# A minibinder on the edge of a metal-binding protein

The surface this binder covers is an exposed strand near the target's C-terminus, flanked by hydrophobic side chains and several arginines. The target is a metal-binding protein from Pseudomonadota, and the binder has 67 residues.

Target sequence: MSTEILVCVLCRPADLPREHPRPGRALLEAVENMALRDGLSFPIRAVECMSGCNRHCTVSLQAHEKFTYMFGDLAADETSAEQILVCAQLHQNSADGLISRDLRPERLRQGILARIPSISLKPIG

Starting binder: GLKRFRVRALKEEGMITVFQNARLLIEEKDPDEPGVVTLYVEALSEFIARYDVKTQVDEILEWEEIQ

A model of the two together, with the target as the first chain:
């Protein structure tokens, strides 16, 4: 199953005026543009809130039967977008979605908000 | 049957702890060592507790079963 990348498009500093562009939207566009440019086919979704706005920008990596990562403290720039895509490839290639700190790109070695277990059992019927 | 454990571990600061099968009773930051936490964990077995803790921390420093 392919790793899905979720970008919070409403995340920004609490003191940012509402008329300014939201950093999360800019990060989403950077990730999408770089994925297209590099021929990467990850599903990429805009989400309105993942409750990490005080740690903006936030991005999650998830896939069926894998741990979900929530990352914060990312910048709306090409470096973060590139490293998010590298980390998505690592997540996709990991059987349970866990990625050791040493393998993660520099901006994703810290700033983990959560590592959420997958659903491991089918619902009881 | 539930067992309880006190665990000292290295964990990323600011990361929430989410267990699959064990229950986290208390998480305390070490006042003197950044990144060190003490977790009080309840689970059906030590195996379950260890599995969940290992998915959330970088390194287990101390492990003790308690009453």
């Amino acid at each position: 199953m392919s790793t899905e990348i979720l970008v919070c498009v409403l995340c920004r500093p609490a003191d940012l005026p509402r008329e300014h562009p939201r950093p999360g939207r800019a990060l989403l566009e950077a990730v999408e543009n770089m994925a297209l440019r590099d021929g990467l086919s990850f599903p990429i979704r805009a989400v309105e809130c993942m409750s990490g706005c005080n740690r903006h920008c936030t991005v999650s990596l998830q896939a069926h039967e894998k741990f979900t990562y929530m990352f914060g403290d990312l910048a709306a720039d090409e470096t973060s977008a590139e490293q998010i895509l590298v980390c998505a490839q690592l997540h996709q290639n990991s059987a349970d979605g866990l990625i050791s700190r040493d393998l993660r790109p520099e901006r994703l070695r810290q700033g983990i908000l959560a590592r959420i277990p997958s659903i491991s059992l089918k619902p009881i019927g | 049957g539930l067992k309880r454990f006190r665990v000292r571990a290295l964990k990323e600061e600011g990361m929430i702890t989410v267990f699959q099968n064990a229950r986290l009773l208390i998480e305390e930051k070490d006042p003197d060592e950044p990144g060190v936490v003490t977790l009080y964990v309840e689970a059906l077995s030590e195996f379950i507790a260890r599995y969940d803790v290992k998915t959330q921390v970088d390194e287990i420093l101390e492990w003790e079963e308690i009453q």

The structures and effects on binding described here all come from computation, not experiment. Each variant is built on, and compared with, the incumbent, the best design so far.

## The loop beside the target's strand

At the start, binder Ile16 forms a backbone-to-backbone hydrogen bond with target Leu113, while Thr55 and Gln56, at the end of the binder's helix, bond to target Arg115.

Against the target, Glu12 to Asn with Phe19 to Tyr makes for a worse predicted binder. In the incumbent, Glu12 hydrogen-bonds to the backbone of target Gly111 and Ile112, while Phe19 only grazes target Pro117. The variant has no reliable pose. Losing the loop's negative charge may matter, but the two substitutions cannot be separated.

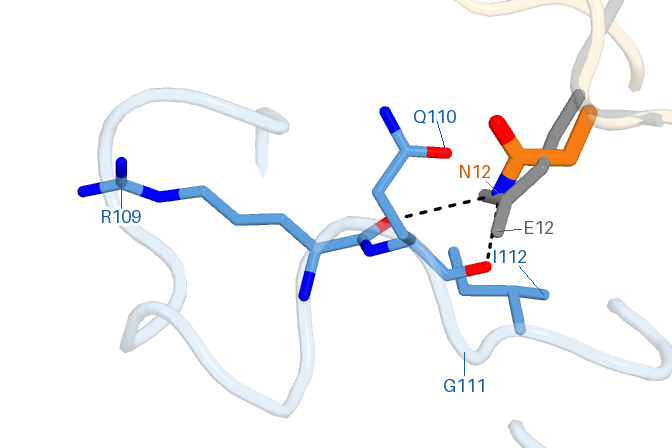
Glu12 to Asn near target Arg109, Gln110, Gly111 and Ile112, with the old side chain gray, the new one orange and the target's residues blue. Here and below, any dashes link polar atoms that lie close in one sampled model; only those that persist from model to model count as bonds in the text.

When Met15 to Asn, Val18 to Phe and Gln56 to Ile are introduced, the modelled complex is weaker. Met15 lies against target Ile112, Leu113 and Arg115, and Val18 against Pro117. Isoleucine's side chain cannot make Gln56's hydrogen bond to the Arg115 backbone. No dependable pose emerges, and any of the three could be responsible.

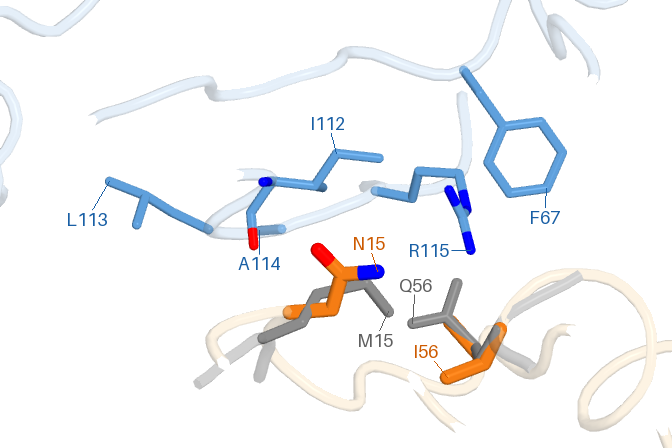
Met15 to Asn and Gln56 to Ile, overlaid on the incumbent's pose, with target Phe67 and Ile112 through Arg115.

Glu12 to Asp, Met15 to Ala and Ile26 to Gly together are predicted to enhance affinity. Asp12 still rests against target Gln110 and Ile112 but gives up the hydrogen bonds, Ala15 touches only Leu113, and position 26 makes no lasting target contact before or after. Elsewhere, binder Asp58 gains a salt bridge to target Arg104, while Thr55 loses its bond to Arg115. Smaller side chains may let the binder settle differently. All three carry forward.

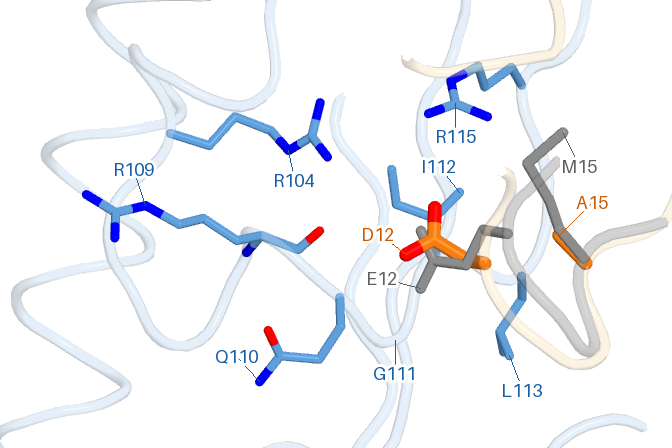
Glu12 to Asp and Met15 to Ala, with target Arg104, Arg109 through Leu113, and Arg115.

## The helix end and the arginine cluster

In the variant combining Ile16 to Trp, Gln56 to Leu and Val57 to Asp, the binder's predicted hold is far weaker. Ile16 sits against target Ala114, where tryptophan may be too bulky. Leucine lacks Gln56's hydrogen-bonding amide, and aspartate puts a charge where Val57 brushes Arg115. With no credible pose, the cause stays open.

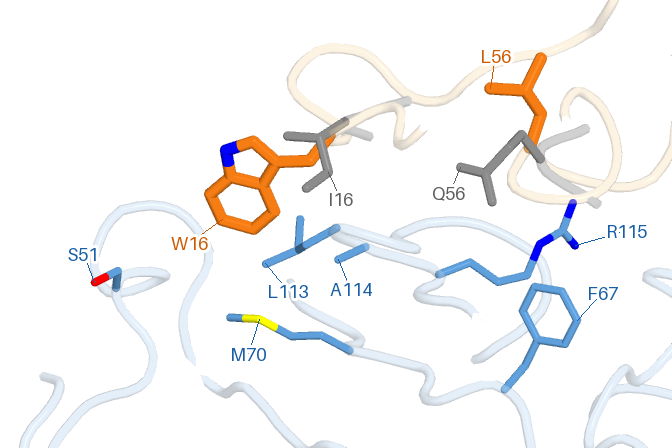
Ile16 to Trp and Gln56 to Leu among target Ser51, Phe67, Met70 and Leu113 through Arg115.

Glu13 to Lys, Gly14 to Tyr and Asp58 to Asn make for a much worse binder in the model, with no trustworthy pose. Glu13 and Gly14 only skim target Arg55 and Leu113, respectively, but Asp58 forms salt bridges with Arg101, Arg104 and Arg115. Asparagine keeps its shape without its charge, and Lys13 adds positive charge near an already positive surface. Both plausibly hurt.

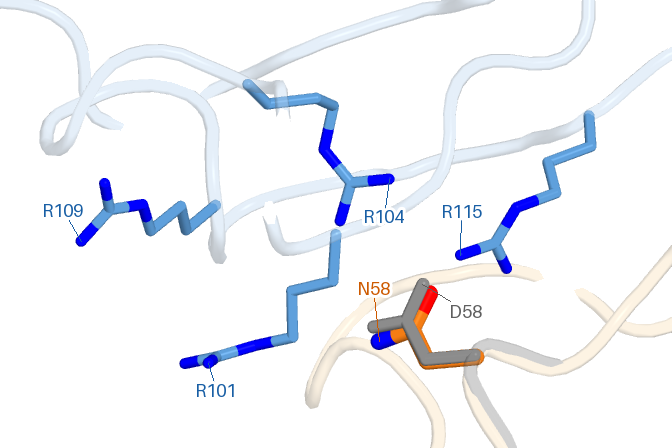
Asp58 to Asn, overlaid on the incumbent's pose, with target Arg101, Arg104, Arg109 and Arg115.

With Phe47 to Leu, Tyr51 to Asp and Asp58 to Ala, the computed complex is far weaker. Both aromatic helix residues lean on target Ile124 in the incumbent, and alanine cannot make Asp58's salt bridges. The pose again becomes uncertain. Two losses involving Asp58 suggest that its charge matters, although neither isolates it.

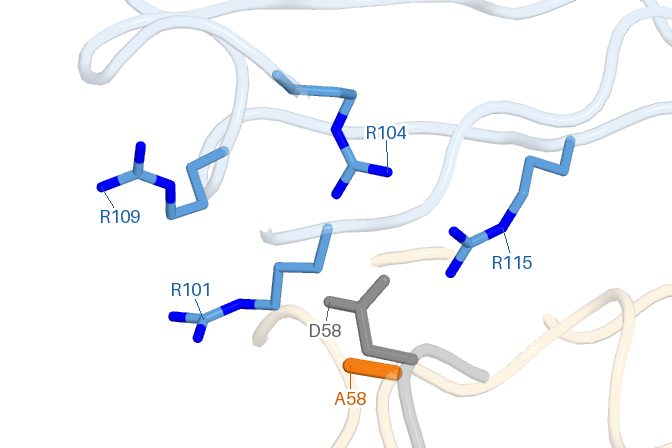
Asp58 to Ala beside target Arg101, Arg104, Arg109 and Arg115.

Gln56 to Tyr alone is predicted to reduce affinity sharply. Gln56 grips target Arg115 twice, once through its own backbone and once through a side-chain bond to the arginine's backbone. The variant has no convincing pose, probably because a rigid ring cannot place a polar group where glutamine's amide sits.

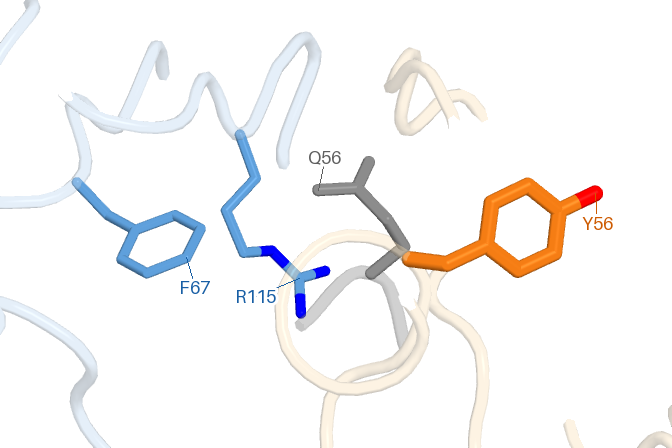
Gln56 to Tyr beside target Phe67 and Arg115.

In the Val57 to Ala variant, the modelled hold is stronger. Either side chain makes only glancing contact with target Arg115, so the local contacts do not explain the gain. Farther away, binder Asp12 acquires a salt bridge to target Arg55, perhaps through a small shift in seating. Ala57 joins the incumbent.

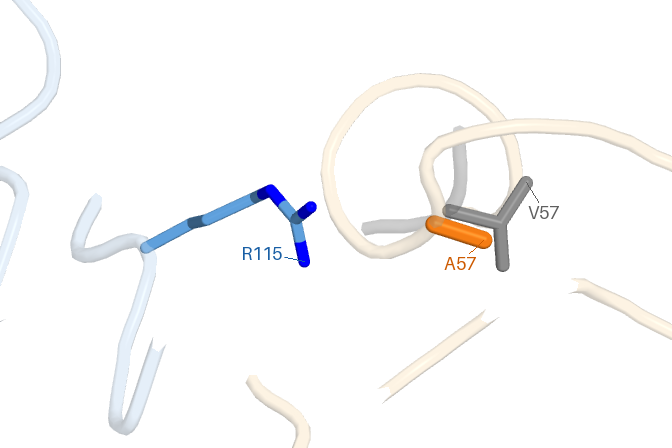
Val57 to Ala next to target Arg115.

Against the target, Ala57 to Asp makes for a far worse predicted binder. An acid near target Arg115 might seem attractive, yet alanine's light touch gives way to an unresolved pose. The carboxylate may be poorly oriented or repelled by the binder's own Asp58. Being near an arginine does not guarantee a salt bridge.

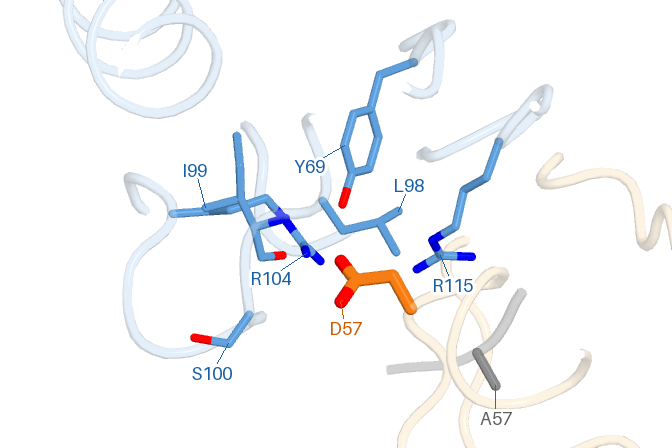
Ala57 to Asp, overlaid on the incumbent's pose, with target Tyr69, Leu98 through Ser100, Arg104 and Arg115.

When Asp12 to Phe, Thr55 to Asp and Ala57 to Glu are introduced, the predicted complex is much weaker and its arrangement unclear. Phenylalanine cannot pair with target Arg55. Aspartate brings a charge to where Thr55 nestles against hydrophobic Phe67 and Leu98 of the target, and position 57 again receives an acid. Each could contribute.

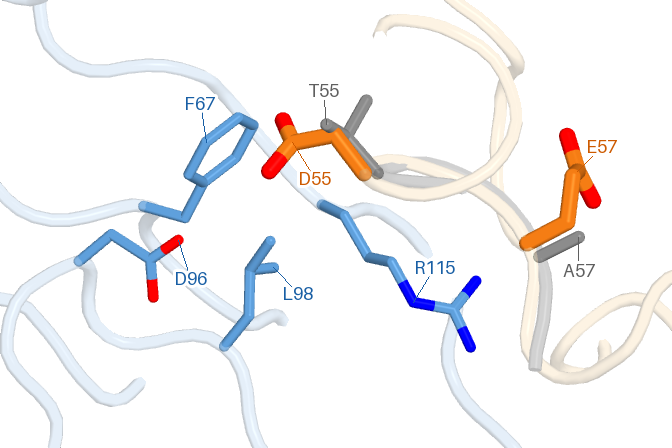
Thr55 to Asp and Ala57 to Glu, overlaid on the incumbent's pose, with target Phe67, Asp96, Leu98 and Arg115.

Gln56 to Arg with Ala57 to Tyr is computed to lower affinity greatly. Arginine replaces the amide bonded to target Arg115 with a like charge, while tyrosine adds bulk where alanine scarcely makes contact. Repulsion or crowding may be at work, but there is no reliable pose to check.

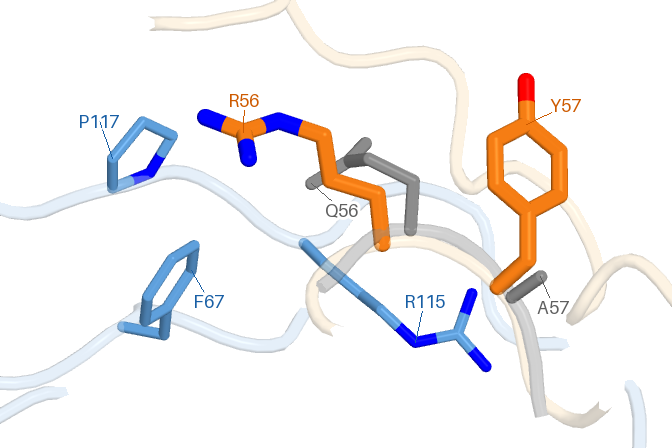
Gln56 to Arg and Ala57 to Tyr, overlaid on the incumbent's pose, with target Phe67, Arg115 and Pro117.

## Around the rim of the interface

In the variant with Asp12 to Ala, Val18 to Glu and Ile48 to Val, the expected hold is far weaker. Ala12 loses the salt bridge to target Arg55, and Glu18 loses valine's contact with Pro117. The binder adopts a different pose, with position 48 meeting target Gln89 instead of Ile124. Removing two anchors together may allow this move.

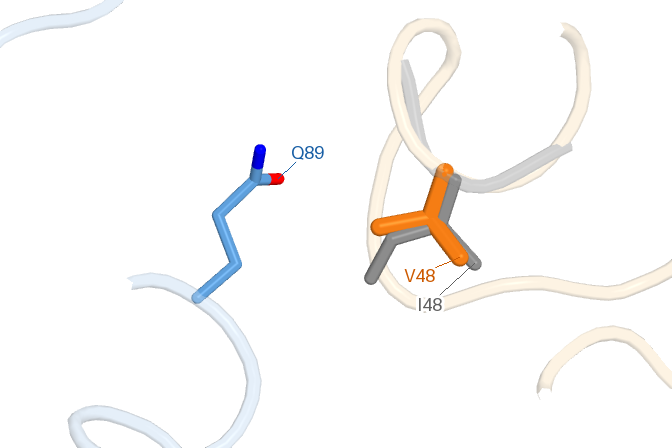
Ile48 to Val near target Gln89, with the two binders overlaid.

Asp12 to Glu on its own makes for a worse binder in the prediction. The longer side chain keeps the salt bridge to target Arg55, hydrogen-bonds to the Gly111 backbone and touches Gly111 and Ile112. However, it also approaches the target's negatively charged Asp73, and binder Ile16 loses contact with Ala114. These costs apparently outweigh the added contacts.

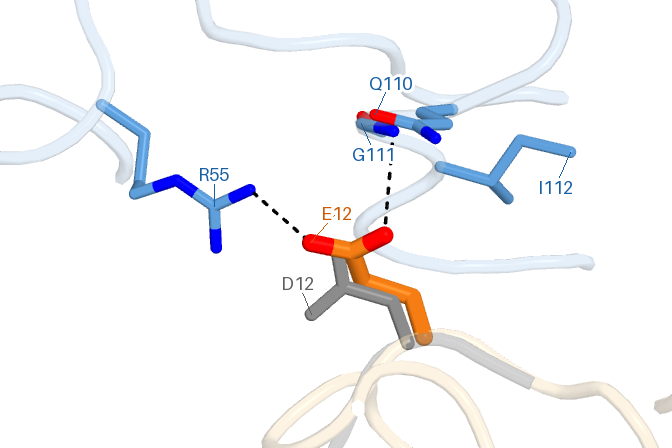
Asp12 to Glu with target Arg55, Gln110, Gly111 and Ile112.

## The strand and the C-terminal tail

When Gln56 to His is introduced, the modelled complex is far weaker, without a dependable pose. Histidine can form hydrogen bonds, but its ring presumably cannot reproduce glutamine's reach to the backbone of target Arg115. As with tyrosine, geometry seems to matter as well as polarity.

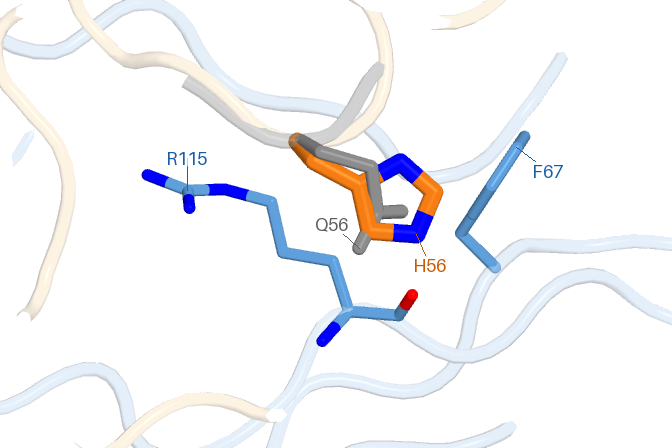
Gln56 to His, overlaid on the incumbent's pose, with target Phe67 and Arg115.

Ala15 to Ile, Asn21 to Gly and Ile48 to Val together bring a large predicted drop in affinity. Branched isoleucine may fit poorly where Ala15 meets target Leu113, and the other two substitutions trim side chains that rest on target Ile124. The pose is too uncertain to distinguish these effects.

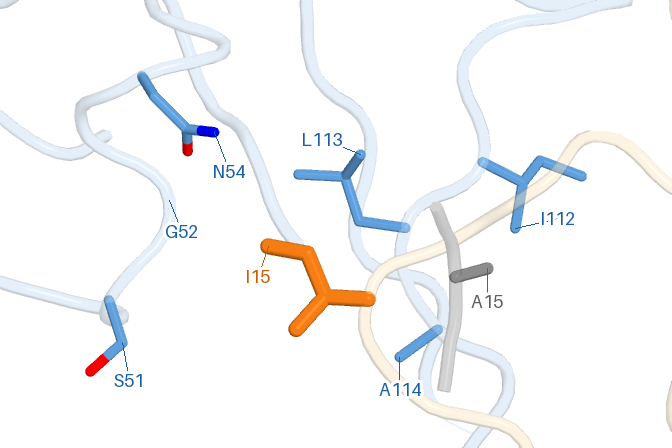
Ala15 to Ile among target Ser51, Gly52, Asn54 and Ile112 through Ala114.

In the Glu13 to Pro and Tyr51 to Asn variant, the binder's computed hold is stronger. Position 13 has no persistent target contact either way, and Asn51 gives up tyrosine's contact with target Ile124. The contacts do not account for the gain, though proline might stiffen the loop in a useful shape. Both substitutions are kept.

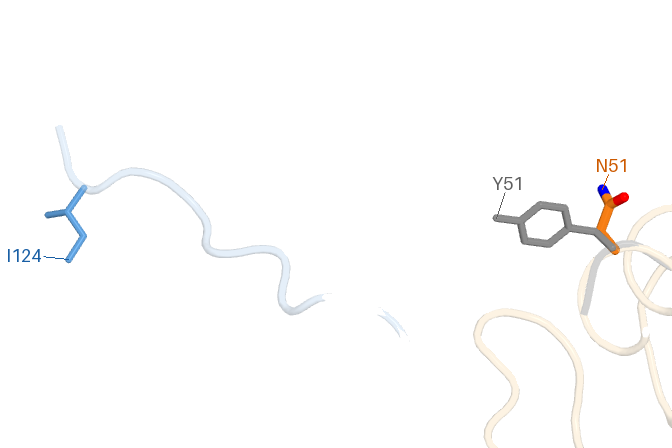
Tyr51 to Asn near target Ile124.

## What this surface asks of a binder

That variant is the best overall, predicted to bind far better than the start and with a confidently modelled interface. It carries Glu12 to Asp, Glu13 to Pro, Met15 to Ala, Ile26 to Gly, Tyr51 to Asn and Val57 to Ala.

Final binder: GLKRFRVRALKDPGAITVFQNARLLGEEKDPDEPGVVTLYVEALSEFIARNDVKTQADEILEWEEIQ

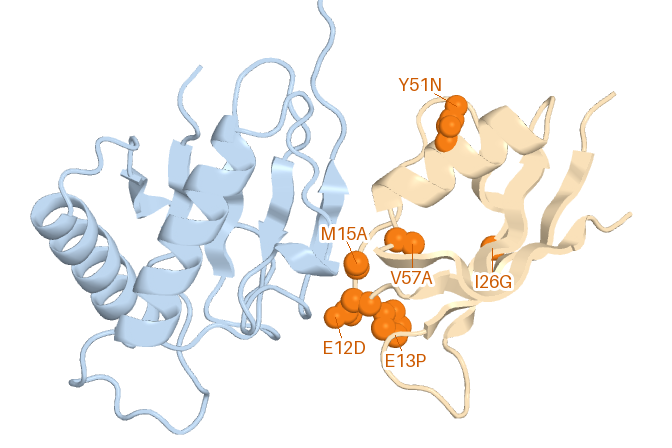
The final complex, with the target pale blue, the binder pale orange and the side chains that differ from the start as orange spheres.

The predictions favor a binder that pairs with the target's strand, through the Ile16 backbone at target Leu113 and through glutamine at position 56 against target Arg115. They favor aspartate on either side, at 12 facing target Arg55 and at 58 among Arg101, Arg104 and Arg115, although position 58 is never tested alone. Modest, uncharged side chains supply the packing: Ala15 on target Leu113, Ile16 on Ala114, Val18 and Gln20 on Pro117, Thr55 on Phe67 and Leu98, and Leu10 on Arg101. Alanine is preferred at 57, and Tyr51's contact with target Ile124 appears dispensable.

The clearest things to avoid, by these predictions, are tyrosine or histidine at 56, aspartate at 57 and the longer glutamate at 12. Combined substitutions also caution against removing the charge at 12 or 58.